A surface that mixes greasy side chains with charged and polar ones poses a chemical problem: a binder must shield the former from water without stranding the latter. The target here, the alpha subunit of an archaeal prefoldin, presents such a mixture across its helices, strands and loops.

Target sequence: MVKKELNIKNKQEELLKLQIFENQVSQYEEQLRIIEQQINELGQLKTDLEFLEKSKEDEIFSEFGKGIYIKSVVKKQLLVDVGSKVLVPKTFNEIKEVVDSQIEKFDKIKPEILNQIESINQELDKIINEK

Starting minibinder, 94 residues: SIREKYPEVYLNLDGRIVKAKDLSPERLREIAEEILEAGEDEEDVAAKYGDDEEGAKGAREAFASGKYDPENPLPPFPTYKEAAELLLEIADEL

Co-folded model of the target and the binder:
């Protein structure tokens, strides 16, 4: 009676640990997906900045809305939202440096998340294989 | 000073971009106060994690990087305190 109740409680604790670990891995995997998406978007922004900087065209068509386009004169002056809707002018090089710095920060975080996932997977293997 | 680094300052007011110097000194001070009241620093964000030192460290790093603001793909430059200082200096000039 007491030994059977301890075995049931131990199995319930193992199942709870498995659920917790699986949820943690899923959260870390979602963080990795978001980080990769941010890196890709920042890389595309950098490419677009380089294209705009080197472009000799000073007139473009911009979408105004609902398929209506407006011809605009490009002055190549960029405004950056620095928080709380405050905008300041930045050069192309200044923005590219910010983008590079942000990509570098993301690249430093990825190994940390991967190490956490690996650690959790090793704990999961212990639980599954030690039966 | 931060004012010397950014001689031209604009504001995005509900989708309308205006020059900060075109606003009244009183309005600029109101906006600066709103920025300071709404701003969270690294300690405010970390405090949400209580005794979870790993979570608090991660929150400080995420806050400092600005990487978790999906509405602003670039990190803030300047900080929210520096943004308020810019507006207060412009208000004093007017």
């Amino acid at each position: 009676m007491v030994k059977k109740e301890l075995n049931i409680k131990n199995k319930q604790e193992e199942l709870l640990k498995l659920q917790i670990f699986e949820n943690q891995v899923s959260q870390y995997e979602e963080q990795l997906r978001i980080i990769e998406q941010q890196i890709n978007e920042l890389g595309q922004l950098k490419t677009d900045l380089e294209f705009l900087e080197k472009s000799k065209e000073d007139e473009i068509f911009s979408e105004f809305g609902k398929g209506i386009y407006i011809k605009s004169v490009v002055k190549k002056q960029l405004l950056v939202d620095v928080g709380s809707k405050v905008l300041v002018p930045k050069t192309f090089n200044e923005i590219k440096e910010v983008v590079d710095s942000q990509i570098e920060k993301f690249d430093k975080i990825k190994p940390e998340i991967l190490n956490q996932i690996e650690s959790i997977n090793q704990e999961l293997d212990k639980i599954i294989n030690e039966k | 000073s931060i004012r010397e680094k950014y001689p031209e300052v604009y504001l995005n007011l509900d989708g309308r971009i205006v020059k900060a110097k075109d606003l009244s000194p009183e309005r600029l001070r109101e906006i600066a106060e709103e920025i300071l009241e709404a701003g969270e620093d690294e300690e405010d964000v970390a405090a949400k994690y209580g005794d979870d030192e790993e979570g608090a460290k991660g929150a400080r790093e995420a806050f400092a990087s600005g990487k978790y603001d999906p509405e602003n793909p670039l990190p803030p430059f300047p900080t929210y305190k520096e943004a308020a200082e810019l507006l207060l200096e412009i208000a004093d000039e007017l």

Every structure and outcome below came from computer prediction, and nothing was measured at the bench. Each step modified the parent sequence, meaning the best design so far. Replaced residues belong to the binder, and the partners they touched belong to the target.

The first step put asparagine in place of Glu61 and histidine in place of Lys67. The starting design had no reliable pose, so neither had assignable contacts. Predicted affinity was essentially unchanged, the pose remained uncertain, and the parent stayed.

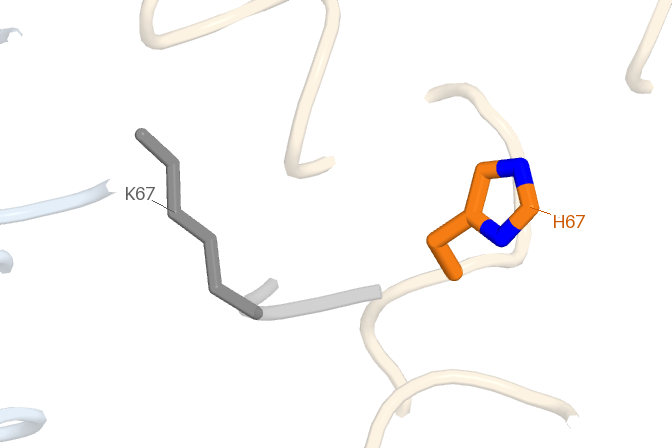
Histidine (orange) in place of Lys67 (gray), with the old binder overlaid on the new pose and no target residue (otherwise blue) near enough to draw. Dashes in these pictures mark polar contacts in a single prediction; some don't hold up in repeat predictions, and the text doesn't count them.

Next came leucine in place of both Phe63, in helix 3, and the loop residue Lys67, again without known partners. The pair was computed to be neutral and was dropped, with the binder still not reliably placed.

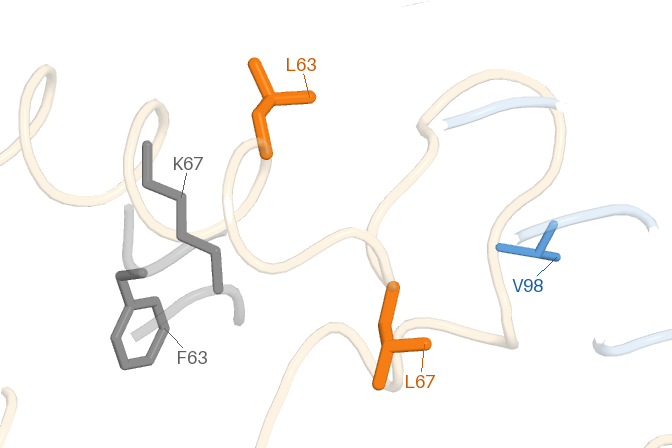
Leucines in place of Phe63 and Lys67, with target Val98 and the old binder overlaid on the new pose.

The binder's strands, their contacts likewise unknown, received arginine in place of Tyr10 and Ile17, and tryptophan in place of Leu11. Predicted affinity was lower, and no trustworthy pose emerged to explain why.

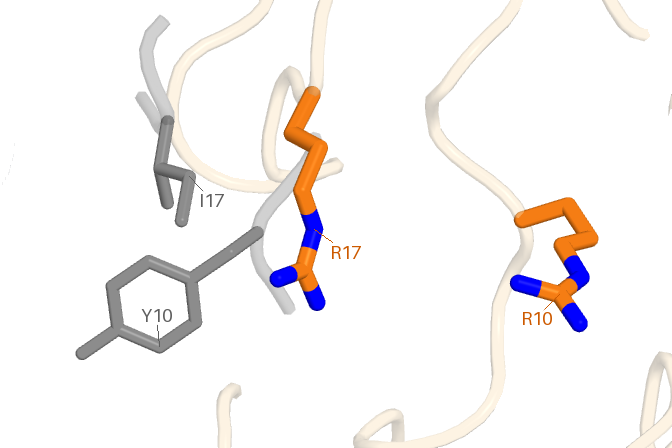
Arginines in place of Tyr10 and Ile17, with the old binder overlaid on the new pose and no target residue nearby.

Serine was then tried in place of Lys67 alone. Predicted binding stayed level, so the parent was retained, although the serine was modelled against target Phe106.

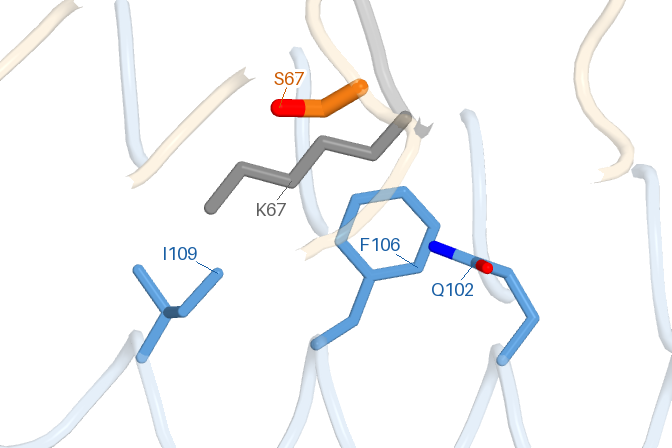
Serine in place of Lys67, with target Gln102, Phe106 and Ile109.

Another step put glutamate in place of Phe77, a loop residue with no established partner. This was computed to be favorable and entered the parent sequence. The binder now had a credible pose, with a backbone hydrogen bond between Glu77 and target Lys90, whose positive charge may have suited an acidic neighbor.

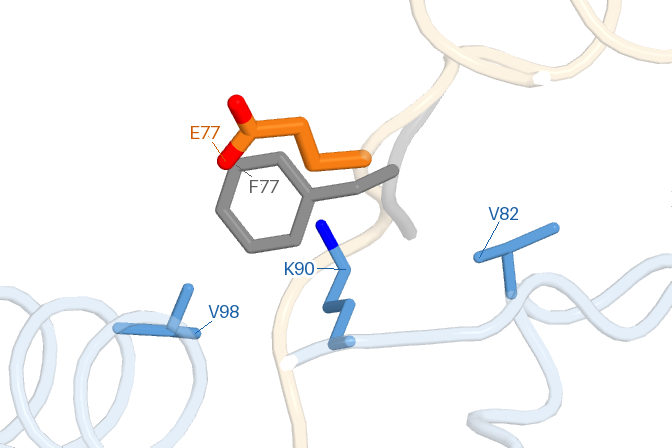
Glutamate in place of Phe77, with target Val82, Lys90 and Val98.

Three replacements followed: phenylalanine in place of Ile17, which lay against target Leu87, and leucine and isoleucine in place of Ala59 and Phe63, which lacked steady contacts. Predicted affinity was much higher, and all three were carried forward. The pose shifted, with Phe17 covering target Leu79 and Leu87, Leu59 meeting Lys105, Phe106 and Ile109, and Ile63 reaching Gln31, Ile35 and Phe106. Binder Tyr49 and Gly50 gained backbone hydrogen bonds to Lys105. Burying more nonpolar surface probably helped, though no single replacement could be credited.

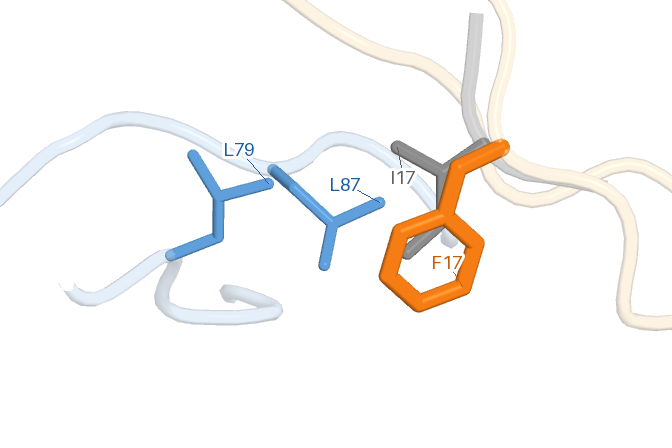
Phenylalanine in place of Ile17, with target Leu79 and Leu87.

The next step put valine in place of Asn12, aspartate in place of Gly55 and alanine in place of Leu59. Asn12 had paired backbones with target Lys85, Gly55 had grazed Lys105, and Leu59 had covered Lys105, Phe106 and Ile109. The set was predicted to weaken binding greatly. Val12 kept the backbone bond, but Ala59 only brushed Ile109, suggesting lost helix packing as one cause.

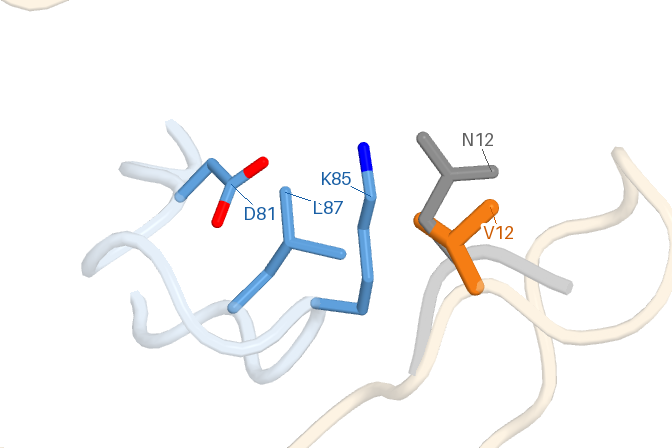
Valine in place of Asn12, with target Asp81, Lys85 and Leu87.

Arginine went in place of Leu11 and Glu77, with lysine in place of Arg60. Leu11 had touched target Val86, while Arg60 and Glu77 had formed salt bridges with Glu112 and Lys90. This was computed to be strongly unfavorable, and no reliable pose survived. Positive charge beside nonpolar Val86 or basic Lys90 may have been responsible.

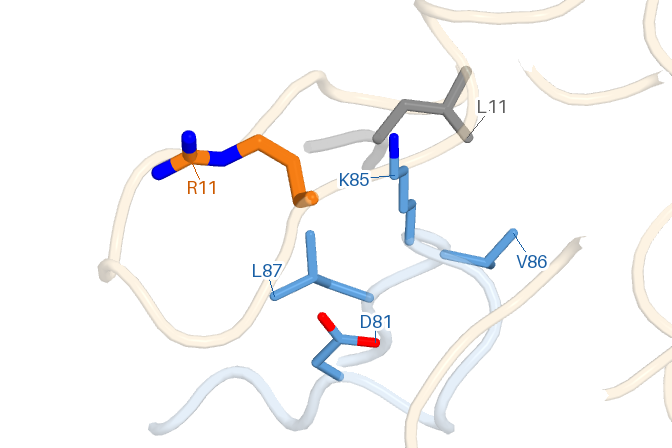
Arginine in place of Leu11, overlaid on the parent's pose, with target Asp81, Lys85, Val86 and Leu87.

Valine was tried in place of Arg60, which rested on target Ile109 besides pairing with Glu112. Predicted affinity hardly moved, and arginine stayed. Valine preserved the Ile109 contact, so the salt bridge seemed dispensable, though a new one between binder Asp51 and target Lys105 may have compensated.

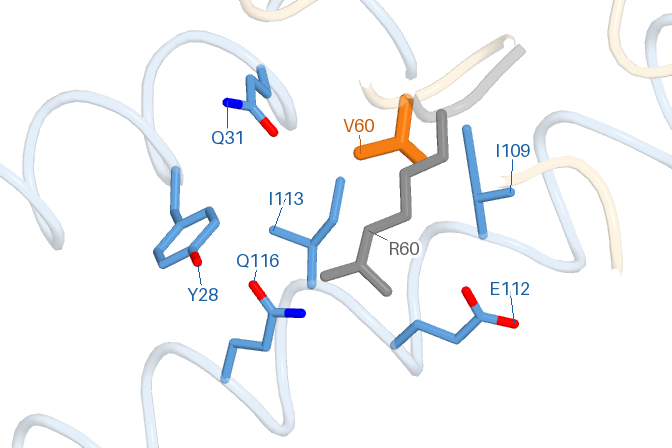
Valine in place of Arg60, with target residues including Ile109 and Glu112.

Then came tryptophan in place of Glu8, which lay on target Pro89, and tyrosine in place of Glu77, the partner of Lys90. Binding was predicted to weaken. Trp8 added contact with Leu79, but Tyr77 lost both the hydrogen bond and the salt bridge and only skimmed the surface, a loss that plausibly outweighed the gain.

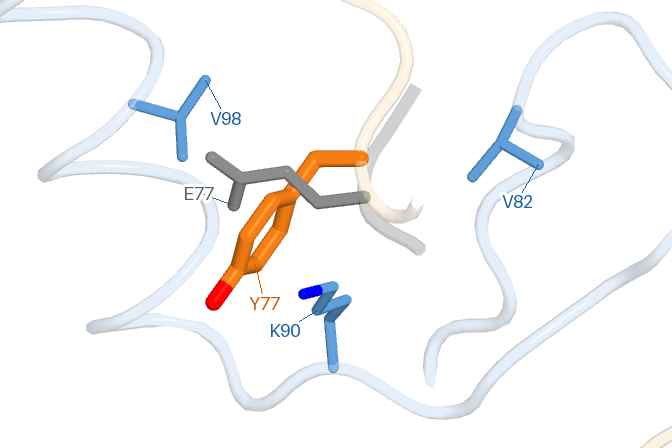
Tyrosine in place of Glu77, with target Val82, Lys90 and Val98.

A further step put glutamate in place of Asp14, leucine in place of Ile63 and aspartate in place of Glu77. Asp14 had no steady partner, Ile63 touched target Gln31, Ile35 and Phe106, and Glu77 held Lys90. The computed effect was neutral, leaving the parent unchanged. Leu63 traded Phe106 for Ile34 and Asp77 kept both links to Lys90, so similar chemistry apparently sufficed.

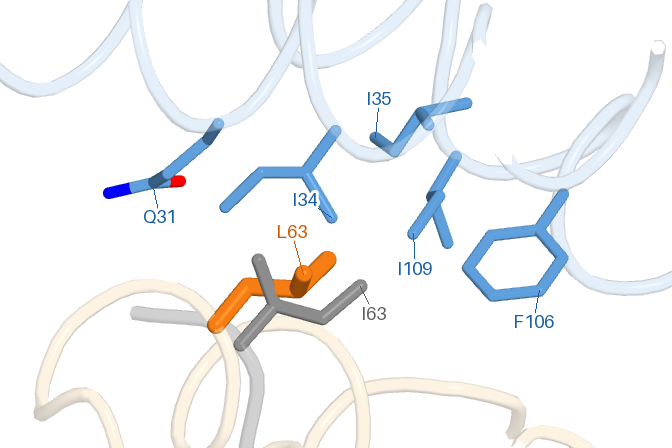
Leucine in place of Ile63, with target Gln31, Ile34, Ile35, Phe106 and Ile109.

Leucine in place of Pro78 came with arginine in place of Tyr80. The proline had rested on target Val88, the tyrosine on Gly83 and Ser84. Predicted affinity was higher, and both joined the parent sequence. Leu78 and Glu77 now each packed against target Val82 and paired backbones with it, while Arg80 scarcely reached Ser84. Proline lacks an amide hydrogen, so removing it may have allowed this pairing, although the replacements were not tested separately.

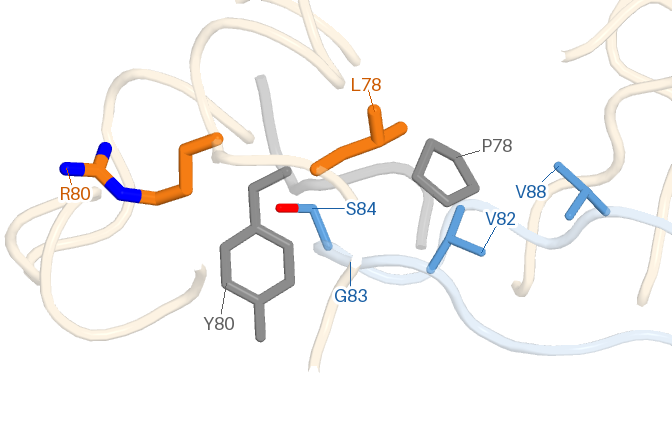
Leucine and arginine in place of Pro78 and Tyr80, with target Val82, Gly83, Ser84 and Val88.

Phenylalanine went in place of Tyr10, which lay on target Leu79 and Leu87, and tyrosine in place of Leu59, which covered Lys105, Phe106 and Ile109. The pair was computed to be unfavorable. Phe10 retained its contacts, whereas Tyr59 left Ile109 and hydrogen-bonded to Gln102, hinting that the large polar ring fitted less well.

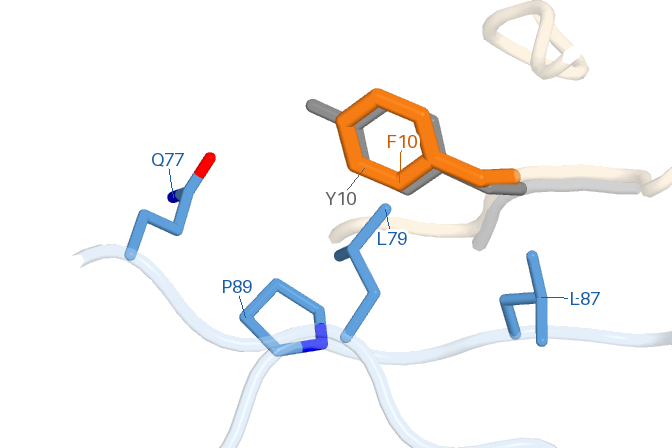
Phenylalanine in place of Tyr10, with target Gln77, Leu79, Leu87 and Pro89.

Next were alanine in place of Tyr49, whose backbone bonded to target Lys105, and leucine in place of Glu77, which engaged Val82 and Lys90. Predicted binding was about the same, and neither was kept. Leu77 gave up the salt bridge but maintained the backbone pairing and added contact with Val98, perhaps an even trade.

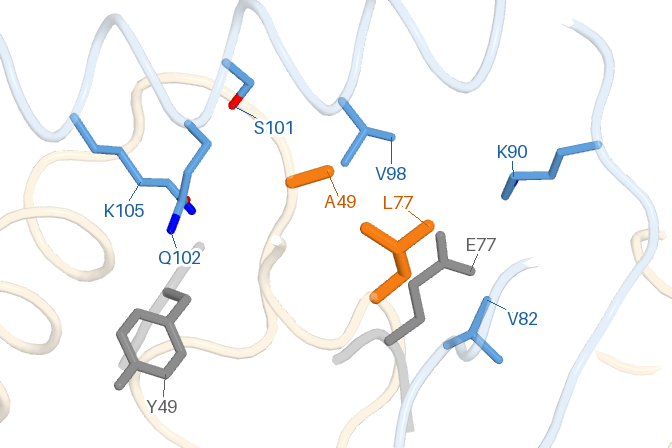
Alanine and leucine in place of Tyr49 and Glu77, with target residues including Val82, Lys90, Val98 and Lys105.

Glutamine in place of Ile63 accompanied asparagine in place of Pro73. Ile63 had sat against target Gln31, Ile35 and Phe106, while Pro73 had touched Leu42 and made a backbone hydrogen bond to Gln102. Predicted affinity was lower. Gln63 merely brushed Ile34 and Gln38, and Asn73 bonded to Asp81 instead, which probably failed to repay the lost nonpolar packing.

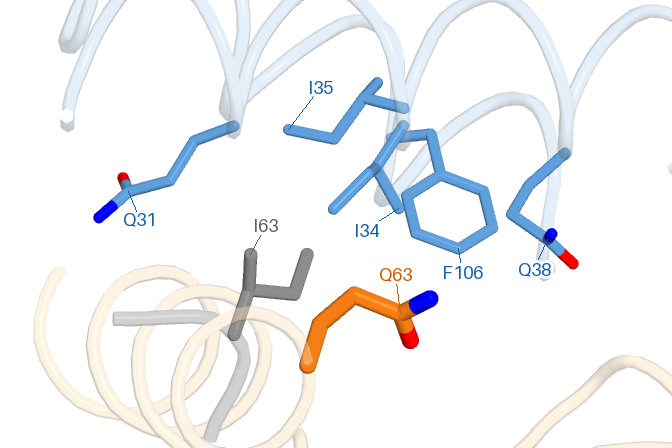
Glutamine in place of Ile63, with target Gln31, Ile34, Ile35, Gln38 and Phe106.

Another step put isoleucine in place of Val9, asparagine in place of Ala64 and aspartate in place of Pro75. Val9 had grazed target Val86 and Leu87, Ala64 had grazed Gln31, and Pro75 had rested on Gln102. The combination was predicted to weaken binding. Yet Ile9 packed against Val86 and Val88, Asn64 hydrogen-bonded to Gln31, and Asp75 engaged Gln102 and Lys105, so the new contacts did not explain the result.

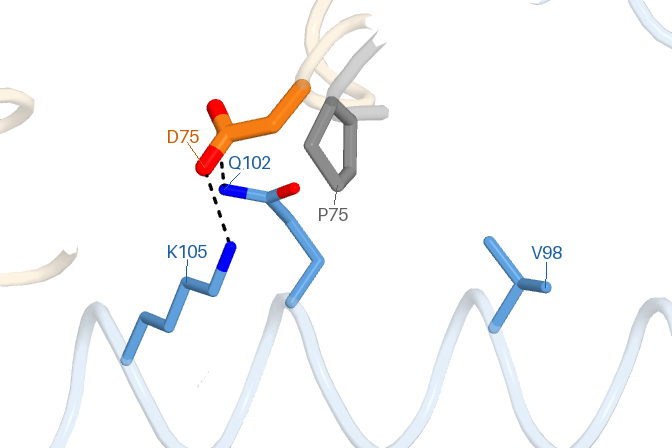
Aspartate in place of Pro75, with target Val98, Gln102 and Lys105.

Alanine was put in place of both Leu59, which contacted target Lys105, Phe106 and Ile109, and Arg60, which contacted Ile109 and Glu112. This was computed to be unfavorable. Ala60 still lay against Ile109, but Ala59 hardly reached it. Because valine had been tolerated at position 60, losing the leucine was the likelier cause.

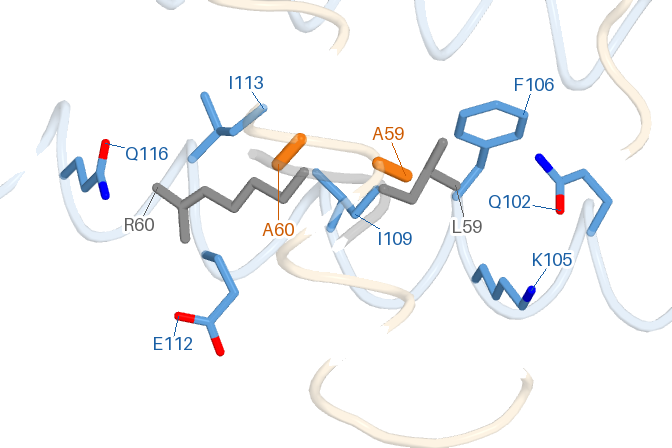
Alanines in place of Leu59 and Arg60, with target residues including Lys105, Phe106, Ile109 and Glu112.

The best design overall carried Phe17, Leu59, Ile63, Glu77, Leu78 and Arg80. Its interface was confidently modelled, and its predicted affinity was far higher than that of the start.

Final sequence: SIREKYPEVYLNLDGRFVKAKDLSPERLREIAEEILEAGEDEEDVAAKYGDDEEGAKGLREAIASGKYDPENPLPPELTRKEAAELLLEIADEL

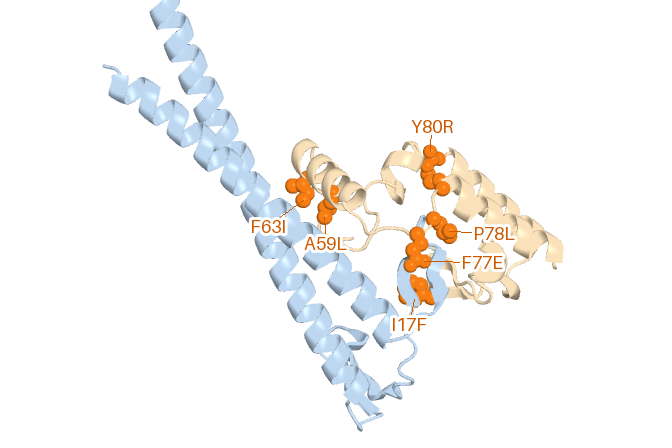
The final complex, with the target pale blue, the binder pale orange and the replaced side chains as orange spheres.

For this target, the predictions favored aliphatic side chains against the helices: leucine at binder position 59, facing Phe106 and Ile109, and isoleucine or leucine at 63, facing Ile35. Along the target's strands, they favored designs with aromatic or nonpolar residues at binder positions 10, 11 and 17, and with backbone pairing from 10 and 12 to Leu87 and Lys85, and from 77 and a non-proline 78 to Val82. Position 77 accepted an acid or, with that pairing established, leucine, and position 60 did not need its salt bridge. The replacements to avoid, each judged only in combination, were alanine or tyrosine at 59, polar residues at 63, 73 and 75, aromatics or arginine at 77, and arginine in the binder's strands.